Researcher: The target is a DNA-binding transcriptional regulator of the MarR family: MTEPRWLDEHEKAAWIAFLSATNLVNRRLEQQLKDDAGLSHTQYEVLVQLNAADGGALRMTELADRLVTSKSGLTYQITQLERAGLVFRRSCPSDVRGVFAEITDQGREMLRLAAPGHVEAVRHALIDVLSPDQLAHIAEGLGEVARRLRS

The starting design is a 92-residue minibinder: HDGGTGQDAENRAKARGLLRNILSLILIVFLDPEEHESSPEIKAEADQFIEDHLDTVADKLPPEEVEEAKELVEKAKKSPAAVQPFVRLIRR

Modelled complex:
């Protein structure tokens, strides 16, 4: 008889904890950003990436690659940010296939106002709940998973 | 909020992912073979996971679809025969 290798009790517990913590943390952070800044989590991440980029701009394809989202989902979020005056899109004449997203001064100000509360929310939801050893194990274990899935 | 075509599509995609996580857990924890039966402690953890995921789904979908999802989840936890209707809901 050939069956899949079923998860034992420890493996089931790890699977449940990983998915539960991911869902609960993301839900809390999405609500915090909505309440405090009127931003989705993806919108906040866009502003972070653009603010960190030279000239405050990235190609849409490069931005999609940096974020965990689909290209269509990114386009929707950029459209919402553009309507809010936080970013704009431009084409580059020297690269006719390239569309860039660029952060505005309003976008930088929004990020400056939202970031401290968001960092505090990340600390309260995850970081301060765990011991230093637990944080080290999470970084090592989940970091290895991410490295393998990226290759 | 409601109404935007793009926001509705994004909400449905996120709900689909959450429902797939629930299905994965049902198959692993509740529908496992008897020789690999989950402990009561693991089943309780899984039930809390499902409740939390359904609470998040409720933020993404209309209430009537959430109630349908809750009913199908409970049926699928008890019988492999109820898994296919839940898969169809996910694909909707």
């Amino acid at each position: 008889m050939t069956e899949p290798r079923w998860l034992d009790e420890h493996e089931k517990a790890a699977w449940i904890a990983f998915l539960s913590a991911t869902n609960l943390v993301n839900r809390r952070l999405e609500q915090q950003l909505k309440d405090d800044a009127g931003l989705s989590h993806t919108q906040y991440e866009v502003l972070v990436q653009l603010n960190a980029a030279d000239g405050g701009a990235l190609r849409m394809t490069e931005l999609a690659d940096r974020l965990v989202t689909s290209k269509s989902g990114l386009t929707y979020q950029i459209t919402q940010l553009e309507r809010a005056g936080l970013v704009f899109r431009r084409s580059c004449p020297s690269d006719v296939r390239g569309v860039f997203a660029e952060i505005t001064d309003q976008g930088r100000e929004m990020l400056r106002l939202a970031a401290p509360g968001h960092v505090e929310a990340v600390r309260h939801a995850l970081i301060d709940v765990l011991s230093p050893d637990q944080l080290a194990h999470i970084a090592e274990g989940l970091g290895e998973v991410a490295r393998r899935l990226r290759s | 909020h409601d109404g935007g075509t793009g926001q509705d599509a994004e909400n449905r995609a996120k709900a689909r992912g959450l429902l797939r996580n629930i299905l994965s857990l049902i198959l692993i924890v509740f529908l496992d073979p008897e020789e690999h039966e989950s402990s009561p402690e693991i089943k309780a953890e899984a039930d809390q996971f499902i409740e939390d995921h359904l609470d998040t789904v409720a933020d993404k979908l209309p209430p009537e679809e959430v109630e349908e999802a809750k009913e199908l989840v409970e049926k699928a936890k008890k019988s492999p025969a109820a898994v296919q209707p839940f898969v169809r809901l996910i694909r909707r």

Where do they meet?

Modeller: Two binder helices lie along a helical stretch of the target that includes Ile16, Leu19 and Arg27, and the loop between them meets the target's Trp6, Glu9 and Lys12. All structures and outcomes here come from computation, not measurement. Each design is compared with the template, the best one so far.

Researcher: What does Glu35 to His do in that binder loop?

Modeller: It is predicted to impair binding. Glu35 sits near the like-charged Glu3 of the target. Histidine removes that pairing and reaches the target's Trp6, but binder His36 loses its own contact with the ring, which may outweigh the gain.

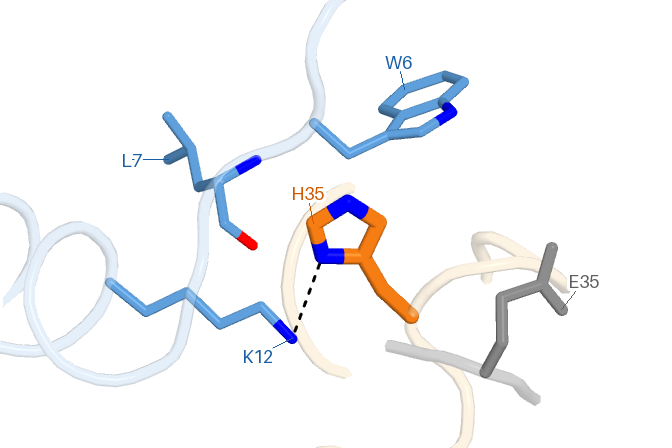
Glu35 to His, with the old side chain in gray, the new one in orange and target Trp6, Leu7 and Lys12 in blue. Here and below, any dashes link polar atoms that lie close in one sampled model; the discussion ignores those that don't recur across predictions.

Researcher: And Pro33 to Met, in the same loop?

Modeller: That design is predicted to bind far worse. Proline rests against the target's Trp6, and its ring may also brace the loop. With methionine, the complex cannot be modelled reliably.

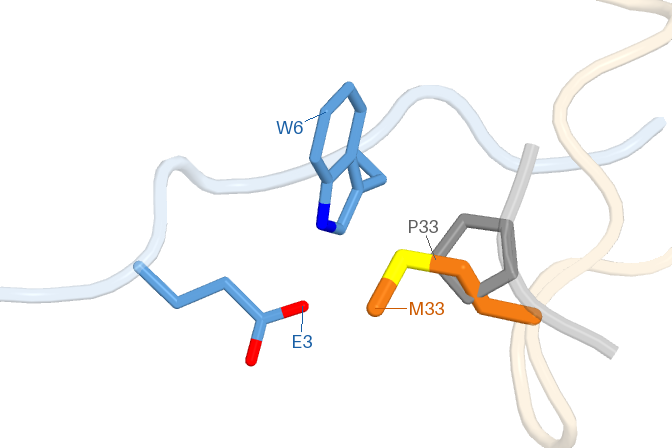
Pro33 to Met, with target Glu3 and Trp6.

Researcher: What about Ile28 to Trp, in the binder's first helix?

Modeller: It is computed to be unfavorable. Isoleucine fits against the target's Leu7 and Lys12. Tryptophan trades Lys12 for Trp6, which loses contact with binder Asp32, so the larger ring may crowd this corner.

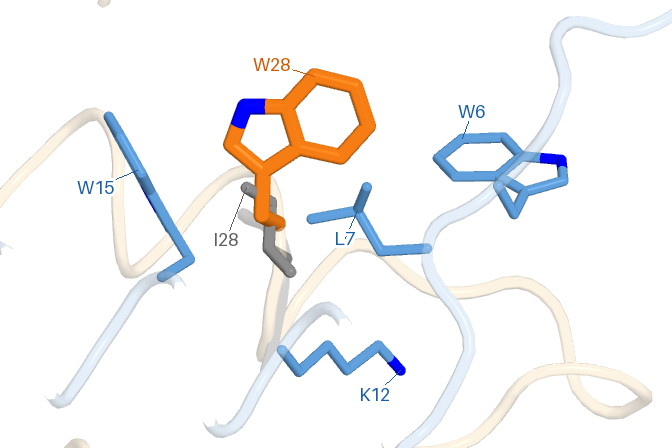
Ile28 to Trp, with target Trp6, Leu7, Lys12 and Trp15.

Researcher: And Asp32 to Pro, in the loop?

Modeller: This design is predicted to bind more tightly and becomes the template. Aspartate contacts the target's Trp6 and forms a salt bridge with its Lys12, whereas proline only grazes Trp6. Those contacts don't explain the gain; perhaps proline restricts the loop to a suitable shape.

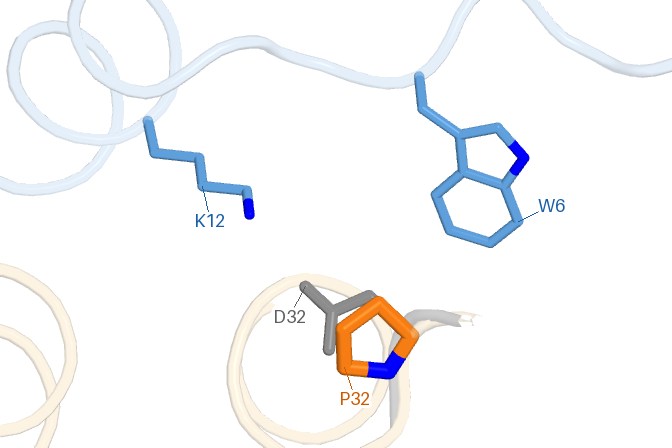
Asp32 to Pro, with target Trp6 and Lys12.

Researcher: How does Phe49 to Arg fare in the second helix?

Modeller: Predicted binding is about the same, so the template stays. Phenylalanine covers the target's Ile16, Leu19 and Ser20. Arginine gives up Leu19 but hydrogen bonds to Ser20, possibly an even trade, though contacts elsewhere shift too.

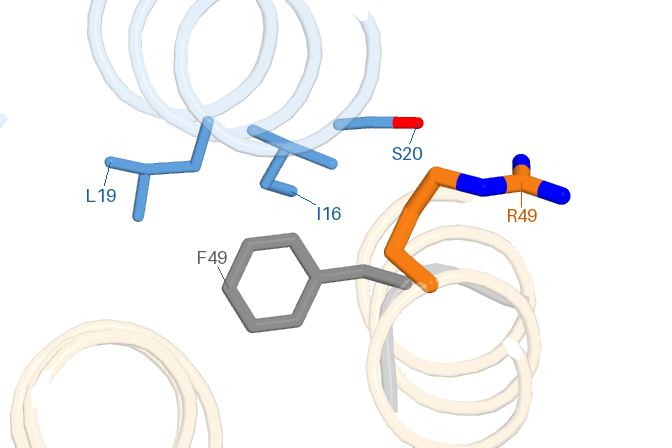
Phe49 to Arg, with target Ile16, Leu19 and Ser20.

Researcher: And Gln7 to His, early in the first helix?

Modeller: It is computed to be neutral. Histidine leans on the target's Tyr76, which glutamine only brushes. Losses elsewhere, including contacts with the target's Ile16, may offset that.

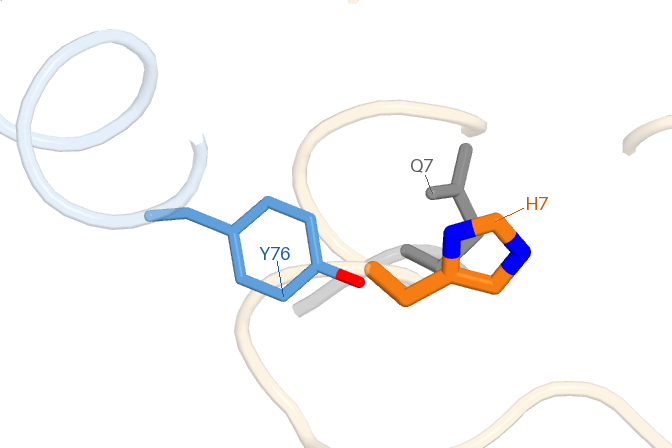
Gln7 to His, with target Tyr76.

Researcher: What about Asp55 to Tyr, in the second helix?

Modeller: The design is predicted to bind about as well as the template. Tyrosine lies against the target's Arg27, which aspartate scarcely reaches, but the closer contact brings no evident benefit.

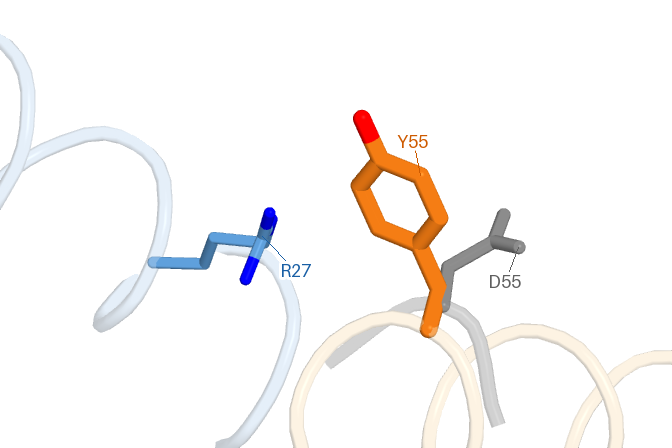
Asp55 to Tyr, with target Arg27.

Researcher: And Ile42 to Tyr, earlier in that helix?

Modeller: It is predicted to destabilize the complex greatly. Isoleucine nestles against the target's Lys12 and Ala13, where an aromatic ring may not fit. That is an inference, since the new design has no trustworthy placement on the target.

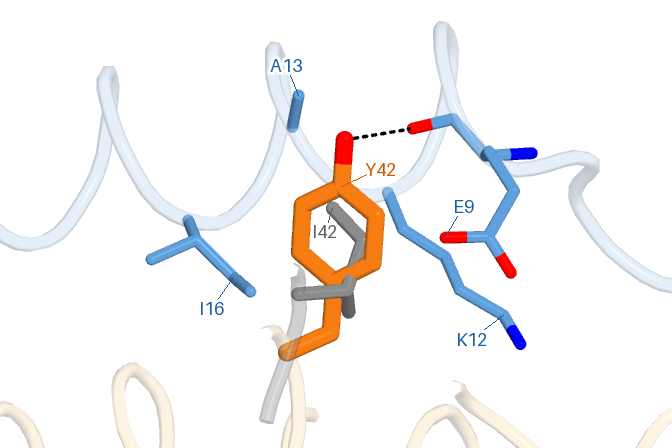
Ile42 to Tyr, with target Glu9, Lys12, Ala13 and Ile16.

Researcher: Back in the loop, what does His36 to Arg do?

Modeller: It leaves predicted binding much as it is. Arginine keeps the contact with target Trp6 and the backbone hydrogen bond to target Lys12. It also bonds to Trp6's backbone and touches the target's Asp8, but other contacts go, including binder Asp59's salt bridge with target Arg27.

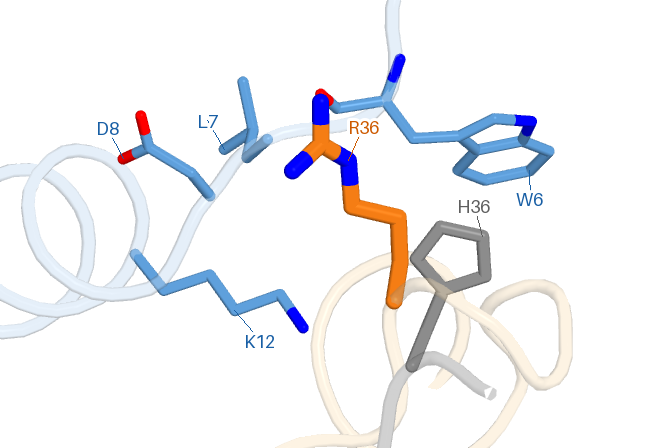
His36 to Arg, with target Trp6, Leu7, Asp8 and Lys12.

Researcher: And Pro33 to Met, now that the template has Pro32?

Modeller: This design is predicted to bind more weakly. Methionine finds no stable partner in place of proline's contact with the target's Trp6. Binder Leu31 now meets that ring, apparently without making up the loss.

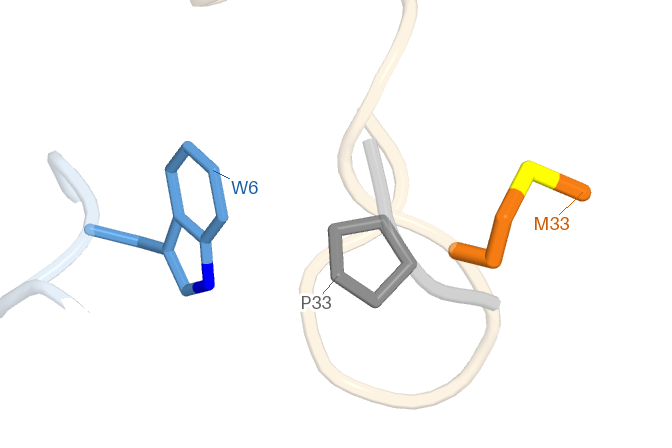
Pro33 to Met, with target Trp6.

Researcher: What about Gly3 to Asp, near the binder's amino terminus?

Modeller: The computed effect is negligible. Glycine lightly touches the target's Tyr76, while aspartate forms a salt bridge with its Arg83. The bridge from binder Asp59 to target Arg27 disappears, which may cancel the gain.

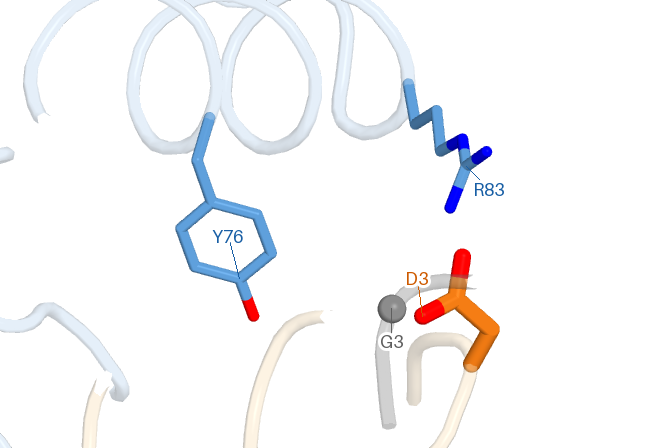
Gly3 to Asp, with target Tyr76 and Arg83.

Researcher: And Asp55 to Glu?

Modeller: It is predicted neither to improve nor to impair binding. The longer acid reaches the target's Arg27 for a salt bridge, and binder Thr56 meets that arginine too. Competition from water may limit what the charge pair is worth.

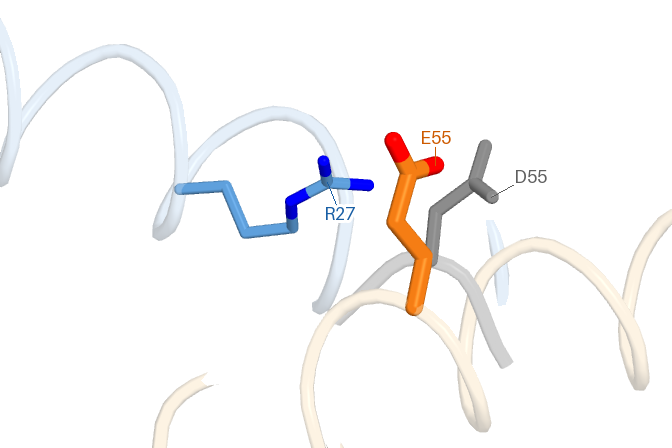
Asp55 to Glu, with target Arg27.

Researcher: How about Leu27 to Asp, in the first helix?

Modeller: The complex is predicted to be about as stable as before. Both side chains only skim the target's Trp6, which may be why such different chemistry is tolerated.

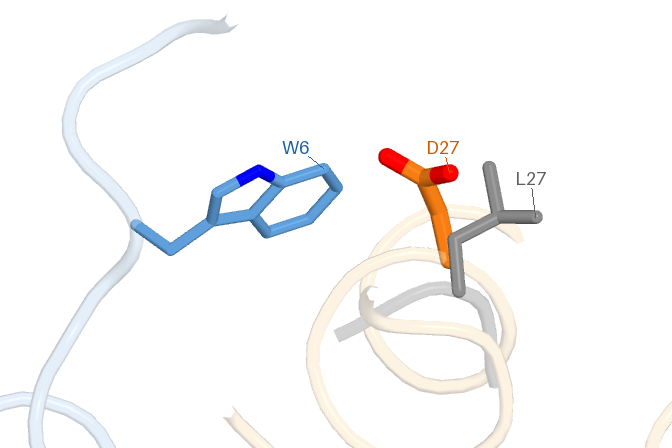
Leu27 to Asp, with target Trp6.

Researcher: And Phe49 to Leu?

Modeller: It is predicted to improve binding, and this design becomes the template. Leucine keeps the contacts with the target's Ile16, Leu19 and Ser20, while binder Leu18 and Thr56 now meet target Asn23 and Arg27, respectively. A smaller side chain may let the helices settle closer.

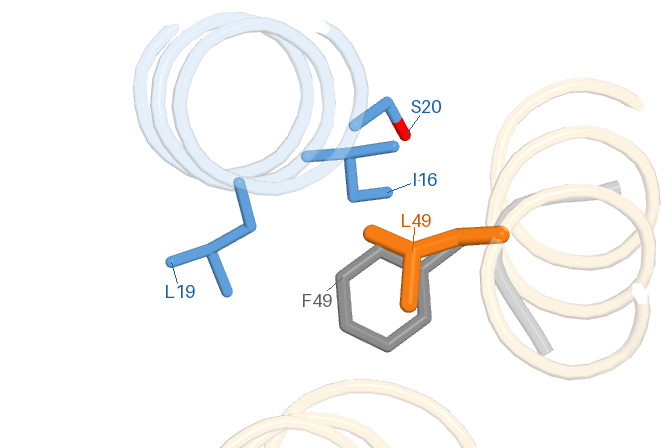
Phe49 to Leu, with target Ile16, Leu19 and Ser20.

Researcher: What does Leu49 to Ala do?

Modeller: It is predicted to stabilize the complex further and is carried into the template. Alanine itself hardly reaches the target's Ile16 and Ser20. However, binder Val29 gains target Ile16, binder Ile42 gains target Glu9, and binder Ile28 shifts from the target's Lys12 to its Trp15. Removing bulk seems to help the neighbors fit.

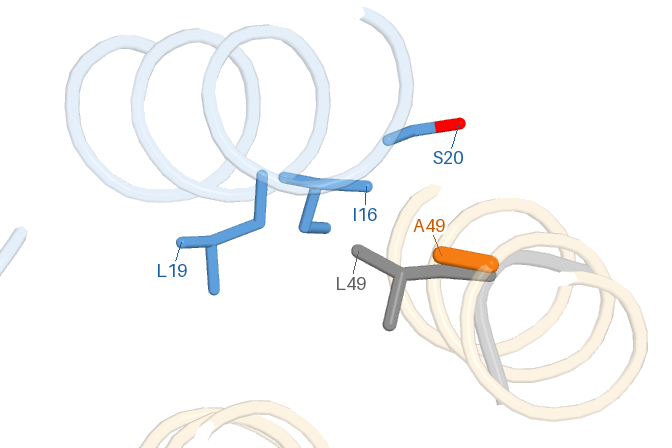
Leu49 to Ala, with target Ile16, Leu19 and Ser20.

Researcher: And Asp55 to Asn?

Modeller: It is computed to make little difference, so aspartate stays. Both residues make a backbone hydrogen bond with the target's Arg27, which apparently needs no negative charge.

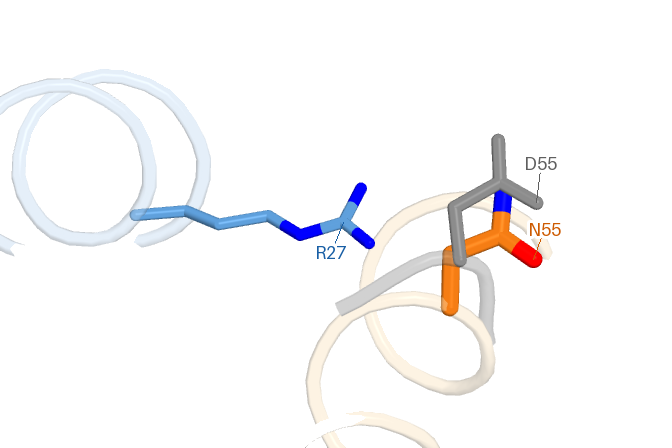
Asp55 to Asn, with target Arg27.

Researcher: Which design is best overall?

Modeller: The one carrying Asp32 to Pro and Phe49 to Ala, which is predicted to bind far better than the start, with a confidently modelled interface: HDGGTGQDAENRAKARGLLRNILSLILIVFLPPEEHESSPEIKAEADQAIEDHLDTVADKLPPEEVEEAKELVEKAKKSPAAVQPFVRLIRR

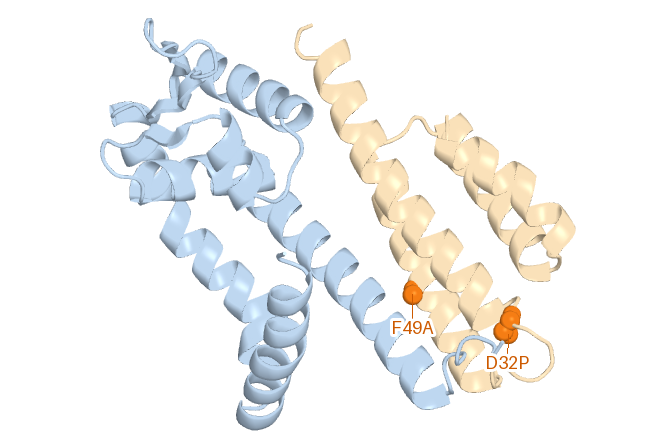
The final complex, with the target in pale blue, the binder in pale orange and its changed side chains, Pro32 and Ala49, as orange spheres.

Researcher: So what does this target want from a binder?

Modeller: The predictions favor a close-fitting nonpolar center, with binder Leu25, Ile28, Val29 and Ala46 covering the target's Leu7, Trp15, Ile16 and Leu19. Polar contacts flank it, though no change tests them directly: binder Ser38 and Ser39 bond to target Lys12 and Glu9, binder Lys14 and Lys60 pair with target Glu30, and binder Asp59 pairs with target Arg27.

On the binder, they favor proline at 32, proline at 33 against the target's Trp6, isoleucine at 28 and 42, and a small residue at 49. They disfavor methionine at 33, histidine at 35, and the large aromatics tried at 28 and 42. Extra contacts from positions 3, 7, 36 or 55 bring no clear predicted gain, so a good central fit appears to matter more than reach at the edges.